# Fitting a minibinder to a C_GCAxxG_C_C family protein

How do you cover a surface where greasy side chains sit right beside charged and polar ones? Burying the first kind is usually rewarding, while taking water away from the second has a price. That was the problem posed by our target, a C_GCAxxG_C_C family protein from Clostridia. The structures and binding effects you will meet here all came from computation, and none was measured.

The target sequence: MNRKELAARLHKQGFNCAQAVACSYCNVMGTDPRQVFRMAEPFGLGMGSMGTCGAVSAMAMVIGMKISDGDMDHPKTKRECYQMMKEATEAFLNKNRSIVCRQLKGVDTGEPLRSCDGCIQDAVEILDRLLLGIEA

The starting minibinder, 90 residues long: GAERMMAELAKDPEIDKELLRSFQRFYGFTLRFFKENPNVKEQEKYLELVLLNLEVAIDLVKDKRQKKKFKKLLKAFEKDFRERIREMAA

In silico complex, binder last:
Amino acid sequence: MNRKELAARLHKQGFNCAQAVACSYCNVMGTDPRQVFRMAEPFGLGMGSMGTCGAVSAMAMVIGMKISDGDMDHPKTKRECYQMMKEATEAFLNKNRSIVCRQLKGVDTGEPLRSCDGCIQDAVEILDRLLLGIEA
Amino acid sequence: GAERMMAELAKDPEIDKELLRSFQRFYGFTLRFFKENPNVKEQEKYLELVLLNLEVAIDLVKDKRQKKKFKKLLKAFEKDFRERIREMAA
């Protein structure tokens, strides 16, 4: 089973978009699945208000897990995190034309840009490429 | 069980040390979760998520000999926690 299949399975089991993406990285990032599940939960449905897509928010969480060195005495990895997040966001935007839940679902236009399952798959594909060097 | 196997694999100088550390870390996470959450259904769900994450990590291992060792470890990992679930249900 690959990570895209894992994330899809989690979403089918009732994890929201953010939880499905973030919880599929727990092993490779060394993070506790329950803590990640709880932390990611309020990012679903665009943080409850159809704002930033939960799959996109989860990319930020996973980037932090990989790129931040966790040095609370000498914080020094912020710029690297910002740069990686910009690259991830641009890749998502280039494919889907939006990072906003309301626009992706097509609530106002009646024309969806990308399904929730599609957004999850795109986020995992982007993260695997940028953080792990795994091509699609 | 799995703790004994992890200790033996740690002696192998060619072992994938990052993946072995991941198994050790997740074993510890799972022990803590089971202690703090005496609910069989929650324990089973947590264990499933851990095992699926470890399976994805094993599938990325290129060396077939090491992949086989980690698959055996994964089965021992699952067995250890399935036994704990049965003991709690008794």
């Amino acid at each position: 089973m690959n990570r895209k299949e894992l994330a899809a399975r989690l979403h089918k089991q009732g994890f929201n978009c953010a939880q499905a993406v973030a919880c599929s990285y727990c092993n490779v990032m060394g993070t506790d699945p329950r803590q990640v599940f709880r932390m990611a939960e309020p990012f679903g449905l665009g943080m409850g208000s159809m704002g930033t897509c939960g799959a996109v928010s989860a990319m930020a969480m996973v980037i932090g897990m990989k790129i931040s060195d966790g040095d609370m005495d000498h914080p020094k990895t912020k710029r690297e995190c910002y740069q990686m997040m910009k690259e991830a966001t641009e890749a998502f935007l280039n494919k889907n034309r939006s990072i906003v839940c309301r626009q992706l679902k097509g609530v106002d236009t009646g024309e969806p840009l990308r399904s929730c399952d599609g957004c999850i798959q795109d986020a995992v594909e982007i993260l695997d490429r940028l953080l792990l060097g795994i091509e699609a | 069980g799995a703790e004994r196997m992890m200790a033996e694999l740690a002696k192998d100088p060619e072992i994938d040390k990052e993946l072995l550390r991941s198994f050790q870390r997740f074993y510890g996470f799972t022990l803590r979760f089971f202690k703090e959450n005496p609910n069989v259904k929650e324990q089973e769900k947590y264990l499933e998520l851990v095992l699926l994450n470890l399976e994805v990590a094993i599938d990325l291992v290129k060396d077939k000999r090491q992949k086989k060792k980690f698959k055996k470890l994964l089965k021992a990992f699952e067995k250890d926690f399935r036994e704990r679930i049965r003991e709690m249900a008794a």

The binder faced the target mainly with its second and third helices. Each variant carried one mutation, made on the running best and compared with it.

## L52E

We begin on helix 3, where L52E left predicted binding about unchanged. The binder's Leu52 had rested against the target's Met1, Leu6 and Arg9. Glutamate still touched Met1 and Leu6, and formed a salt bridge with Arg9. That pairing may have offset the loss of a greasy side chain. The starting design remained the running best.

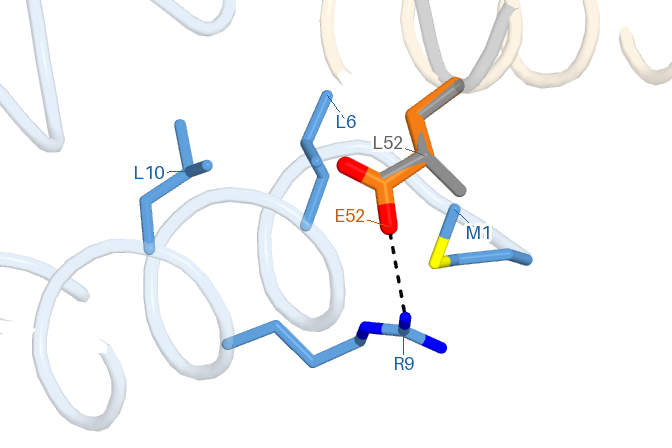
L52E, with the old side chain in gray, the new one in orange, and the target's Met1, Leu6, Arg9 and Leu10 in blue. Throughout, dashed lines are the polar contacts of just the one model drawn; the text counts only contacts that most of the models share.

## L52F

With L52F, predicted affinity again stayed about the same. Phenylalanine met the same target residues as leucine. Elsewhere, the binder's Phe29 gained contact with the target's Gly30, while the binder's Glu48 lost its salt bridge to Arg9. There seemed to be room for a ring but no net reward, and leucine stayed.

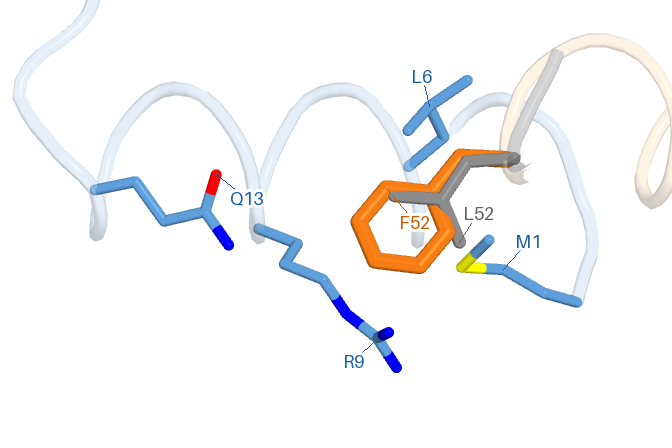
L52F with the target's Met1, Leu6, Arg9 and Gln13.

## R25N

R25N, on helix 2, improved predicted binding and became the running best. The binder's Arg25 had leaned on the target's Gly30, whereas asparagine made no lasting contact. The binder's Ser22 and Asn53 also lost contacts with the target's Asn27, as did its Leu49 with the target's Phe15. Notice that these were all losses, so the contacts did not explain the gain.

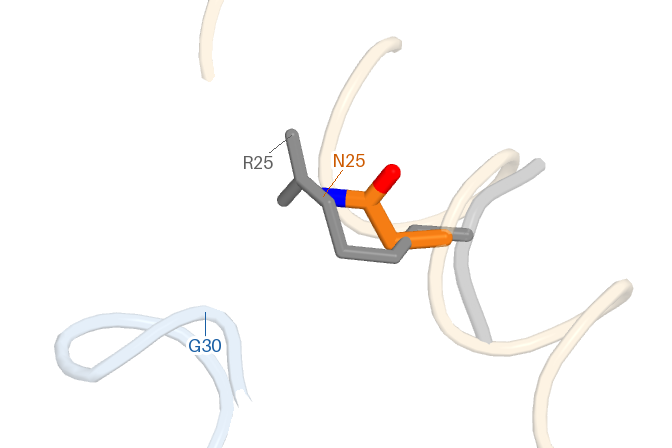
R25N beside the target's Gly30.

## L60E

Predicted affinity increased with L60E, which was carried forward. On helix 3, the binder's Leu60 had touched the target's Ile134. Glutamate preserved that contact and added a salt bridge to the target's Arg3, while the binder's Val56 picked up contact with Met1. The new charge pair plausibly outweighed any repulsion from the target's nearby Asp128.

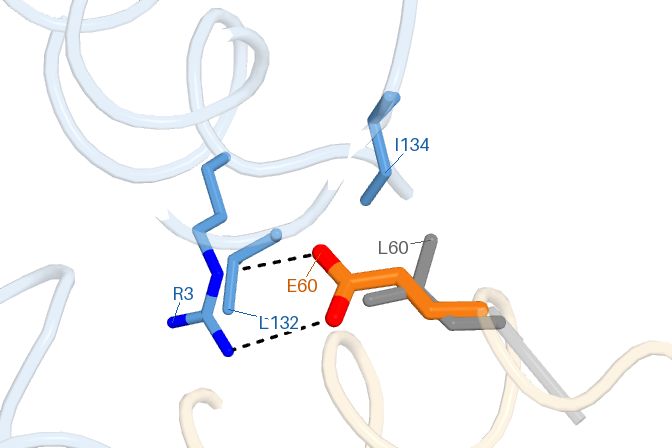
L60E with the target's Arg3, Leu132 and Ile134.

## V56W

V56W sharply reduced predicted binding and was dropped. The binder's Val56, on helix 3, had nestled among the target's Met1, Asn2, Arg3 and Leu6. With tryptophan, the complex could not be modelled reliably. The likely reading is that a space suited to valine could not hold a double ring.

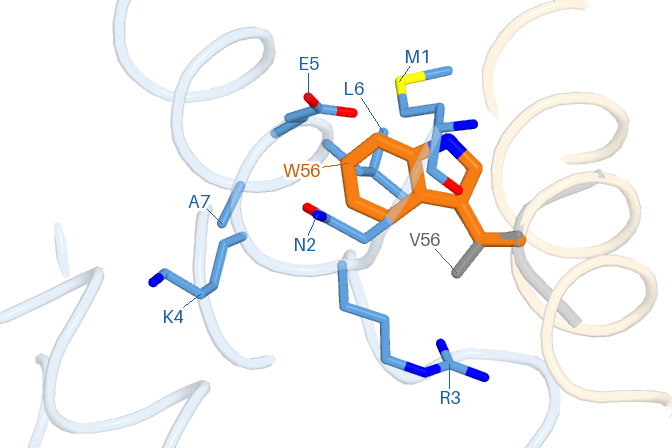
V56W laid onto the earlier design's pose, with the target's residues from Met1 through Ala7.

## E18D

For E18D, predicted affinity decreased, so glutamate stayed. The binder's Glu18, on helix 2, had only grazed the target's Lys66. Aspartate had no persistent partner, and the binder's Asn53 stopped nestling against the target's Cys26. Aspartate carries the same charge on a chain one carbon shorter, so reach may have been the issue.

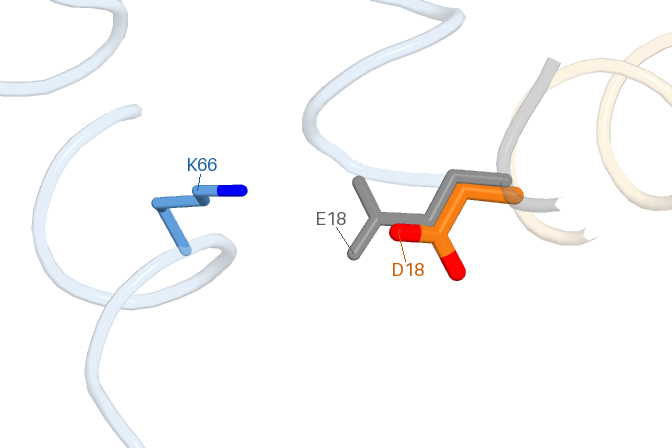
E18D near the target's Lys66.

## F26V

F26V brought a large drop in predicted affinity and was set aside. From helix 2, the binder's Phe26 had spread across the target's Cys26, Asn27 and Pro33, but valine reached only Asn27. The binder's Asn53 shifted its packing from Cys26 to Asn27, which its Leu54 now touched too. Those adjustments apparently could not replace the broad face of a ring.

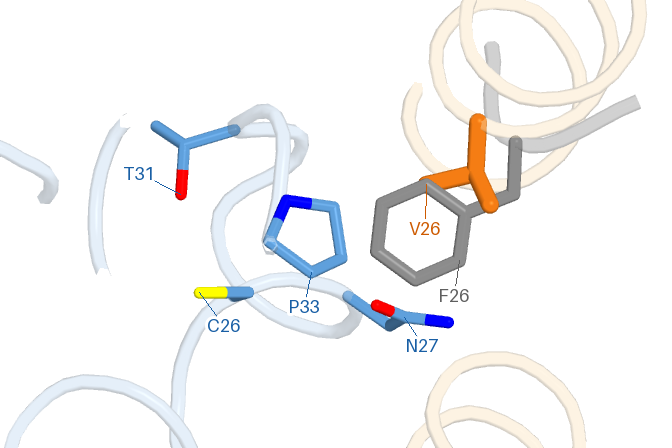
F26V with the target's Cys26, Asn27, Thr31 and Pro33.

## L49K

Predicted binding was greatly reduced by L49K, and leucine was retained. On helix 3, the binder's Leu49 had sat against the target's Leu10 and Pro33. The lysine variant gave no trustworthy bound arrangement. Pushing a charge between nonpolar neighbours is costly, and that probably contributed.

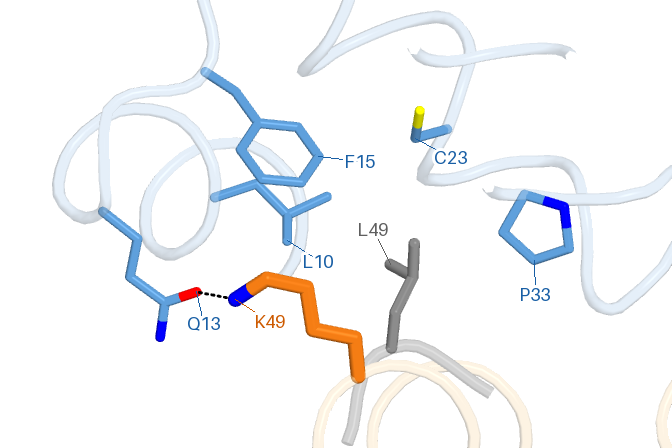
L49K with the target's Leu10, Gln13, Phe15, Cys23 and Pro33.

## A57S

A57S reduced predicted binding and was not kept. The binder's Ala57, on helix 3, had just brushed the target's Arg3 and Asn27, and serine hydrogen-bonded to both. Why would that hurt? The contacts alone did not say. Perhaps the new bonds merely replaced bonds to water, while serine favoured the helix less than alanine.

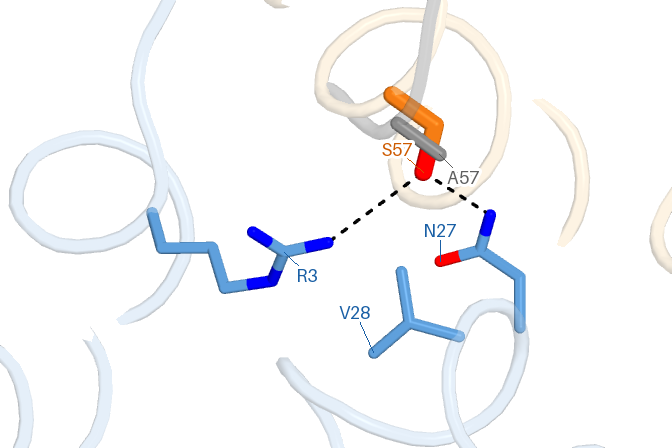
A57S with the target's Arg3, Asn27 and Val28.

## S22T

S22T left predicted affinity essentially unchanged. On helix 2, the binder's Ser22 had made only glancing contact with the target's Asn27. Threonine, with its extra methyl group, settled against that residue, but the added contact seemed to be worth little. The running best kept serine.

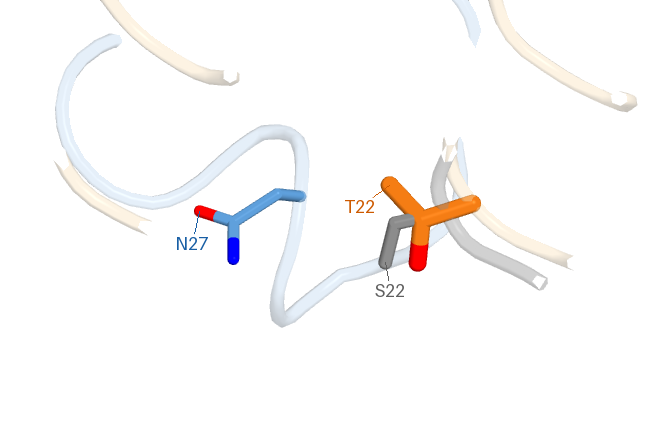
S22T beside the target's Asn27.

## F29I

With F29I, predicted affinity decreased steeply, so phenylalanine stayed. From helix 2, the binder's Phe29 had lain along the target's loop at Gly30, Thr31 and Asp32. Isoleucine scarcely reached Asp32, and the binder's Asn53 traded packing against Cys26 for Asn27. Both side chains are greasy, so the ring's length and flat shape were probably what counted.

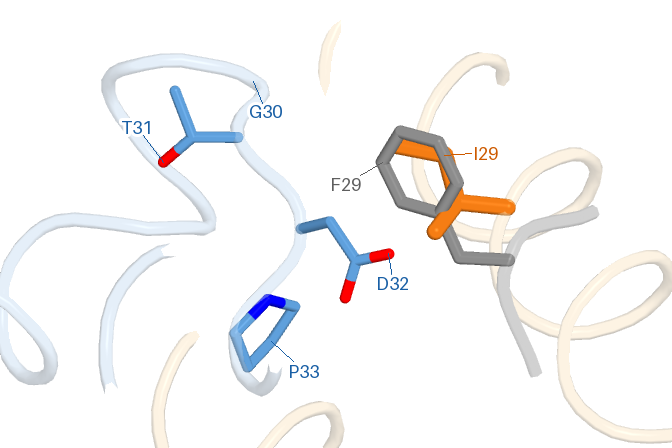
F29I with the target's Gly30, Thr31, Asp32 and Pro33.

## L49A

L49A greatly reduced predicted binding and was discarded. Where the binder's leucine had met the target's Leu10 and Pro33, alanine offered only a methyl group, and no dependable complex emerged. Put this beside the lysine result: avoiding charge was not enough, and the position appeared to need nonpolar bulk.

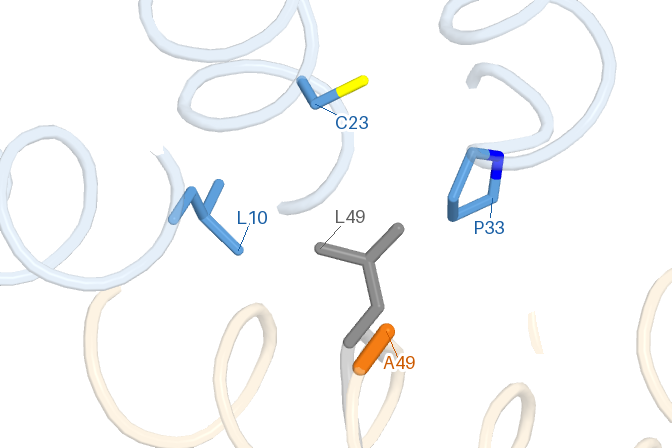
L49A with the target's Leu10, Cys23 and Pro33.

## L52K

Predicted affinity fell a long way with L52K, leaving the running best as it was. The binder's leucine had touched the target's Met1, Leu6 and Arg9, but with lysine the binder could not be placed with any certainty. Recall that glutamate and phenylalanine were both tolerated here. That points to a positive charge beside Arg9 as the likely trouble.

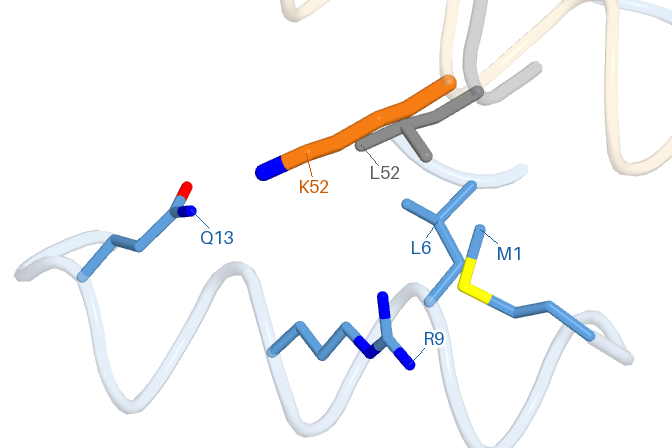
L52K with the target's Met1, Leu6, Arg9 and Gln13.

## D59N

D59N improved predicted binding and joined R25N and L60E in the running best. At this spot on the binder's helix 3, aspartate and asparagine both hydrogen-bonded to the backbone of the target's Met1. The binder's Leu49 also gained contact with the target's Cys23. A neutral amide might make that hydrogen bond at a lower cost in shed water, though the cause was uncertain.

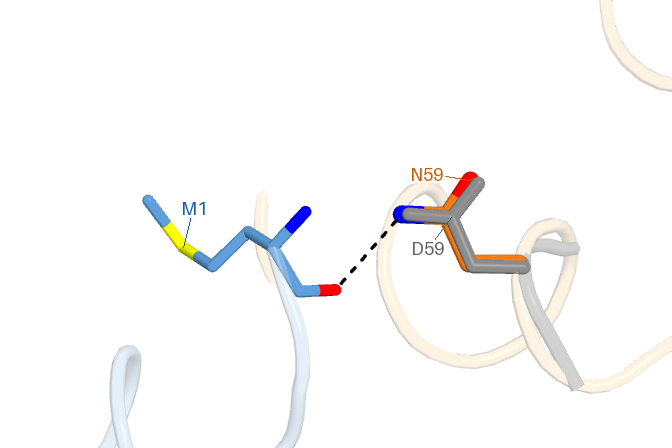
D59N beside the target's Met1.

## K68R

Predicted binding was effectively unchanged by K68R. The binder's position 68 lay on helix 4, where neither lysine nor arginine engaged the target in any sustained way. The swap preserved the charge, and lysine was left in place.

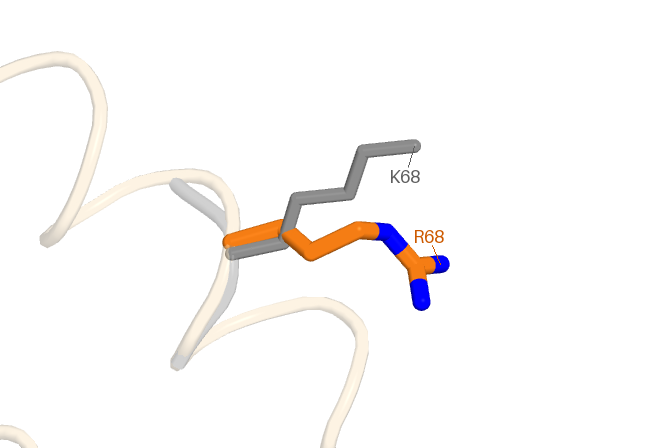
K68R, with no target residue close enough to be drawn.

## S22Q

S22Q made no appreciable difference to predicted affinity and was not adopted. Where the binder's serine had skimmed the target's Asn27, glutamine lay against it and formed a hydrogen bond. The binder's Asn53 also gained a bond to that residue's backbone. As with threonine, extra contact here brought no evident benefit.

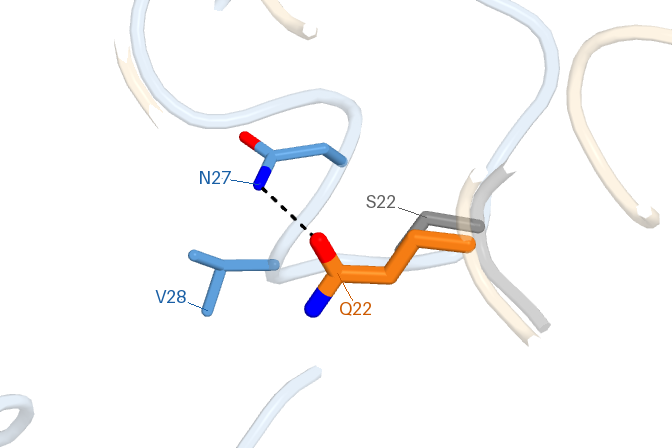
S22Q with the target's Asn27 and Val28.

## V56F

Under V56F, predicted binding was severely reduced, and valine stayed. The binder's Val56 had fitted against the target's Met1, Asn2, Arg3 and Leu6, whereas phenylalanine yielded no credible bound model. Together with tryptophan, this suggested a space too tight for aromatic rings.

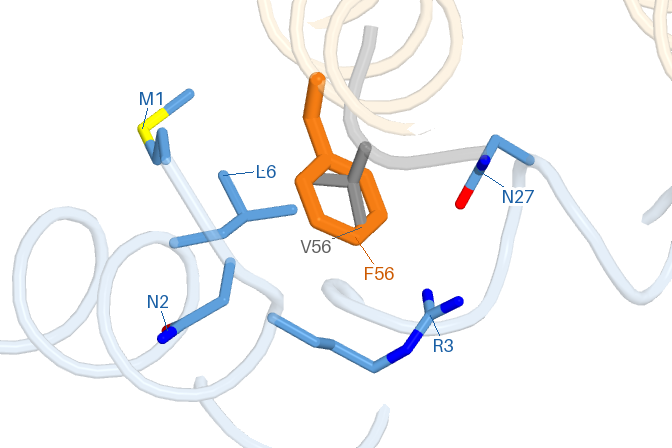
V56F with the target's Met1, Asn2, Arg3, Leu6 and Asn27.

## The resulting design

The overall best carried R25N, L60E and D59N. Its predicted binding was much improved over the start, and its interface was modelled with confidence.

Its sequence: GAERMMAELAKDPEIDKELLRSFQNFYGFTLRFFKENPNVKEQEKYLELVLLNLEVAINEVKDKRQKKKFKKLLKAFEKDFRERIREMAA

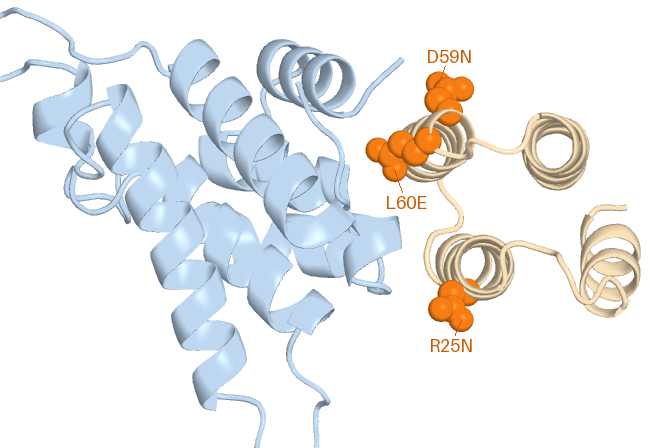
The whole final complex, with the target in pale blue, the binder in pale orange, and side chains that differ from the start as orange spheres.

## What this target wants from a binder

So what should you take away? The predictions favoured a closely fitted nonpolar core. That meant aromatic rings at binder positions 26 and 29, over the target's stretch from Cys26 to Pro33, leucine at 49 against Leu10, Cys23 and Pro33, and a compact valine at 56 beside Leu6.

Around that core, they favoured glutamate at binder position 60 for the target's Arg3, glutamate at 18, which formed a salt bridge with Lys66 in the final model, and neutral asparagines at 25 and 59. The binder's Phe33, Asn37 and Tyr46 also met the target's Arg34, its Glu48 paired with Arg9, and its Asn53 bonded to the backbone of Cys23 and Cys26, but those positions were never varied.

Binder positions 22 and 68 tolerated the changes tried, and 52 accepted leucine, phenylalanine or glutamate. The predictions argued against lysine at 49 or 52, rings at 56, smaller side chains at 18, 26, 29 or 49, and serine at 57, even with its added hydrogen bonds.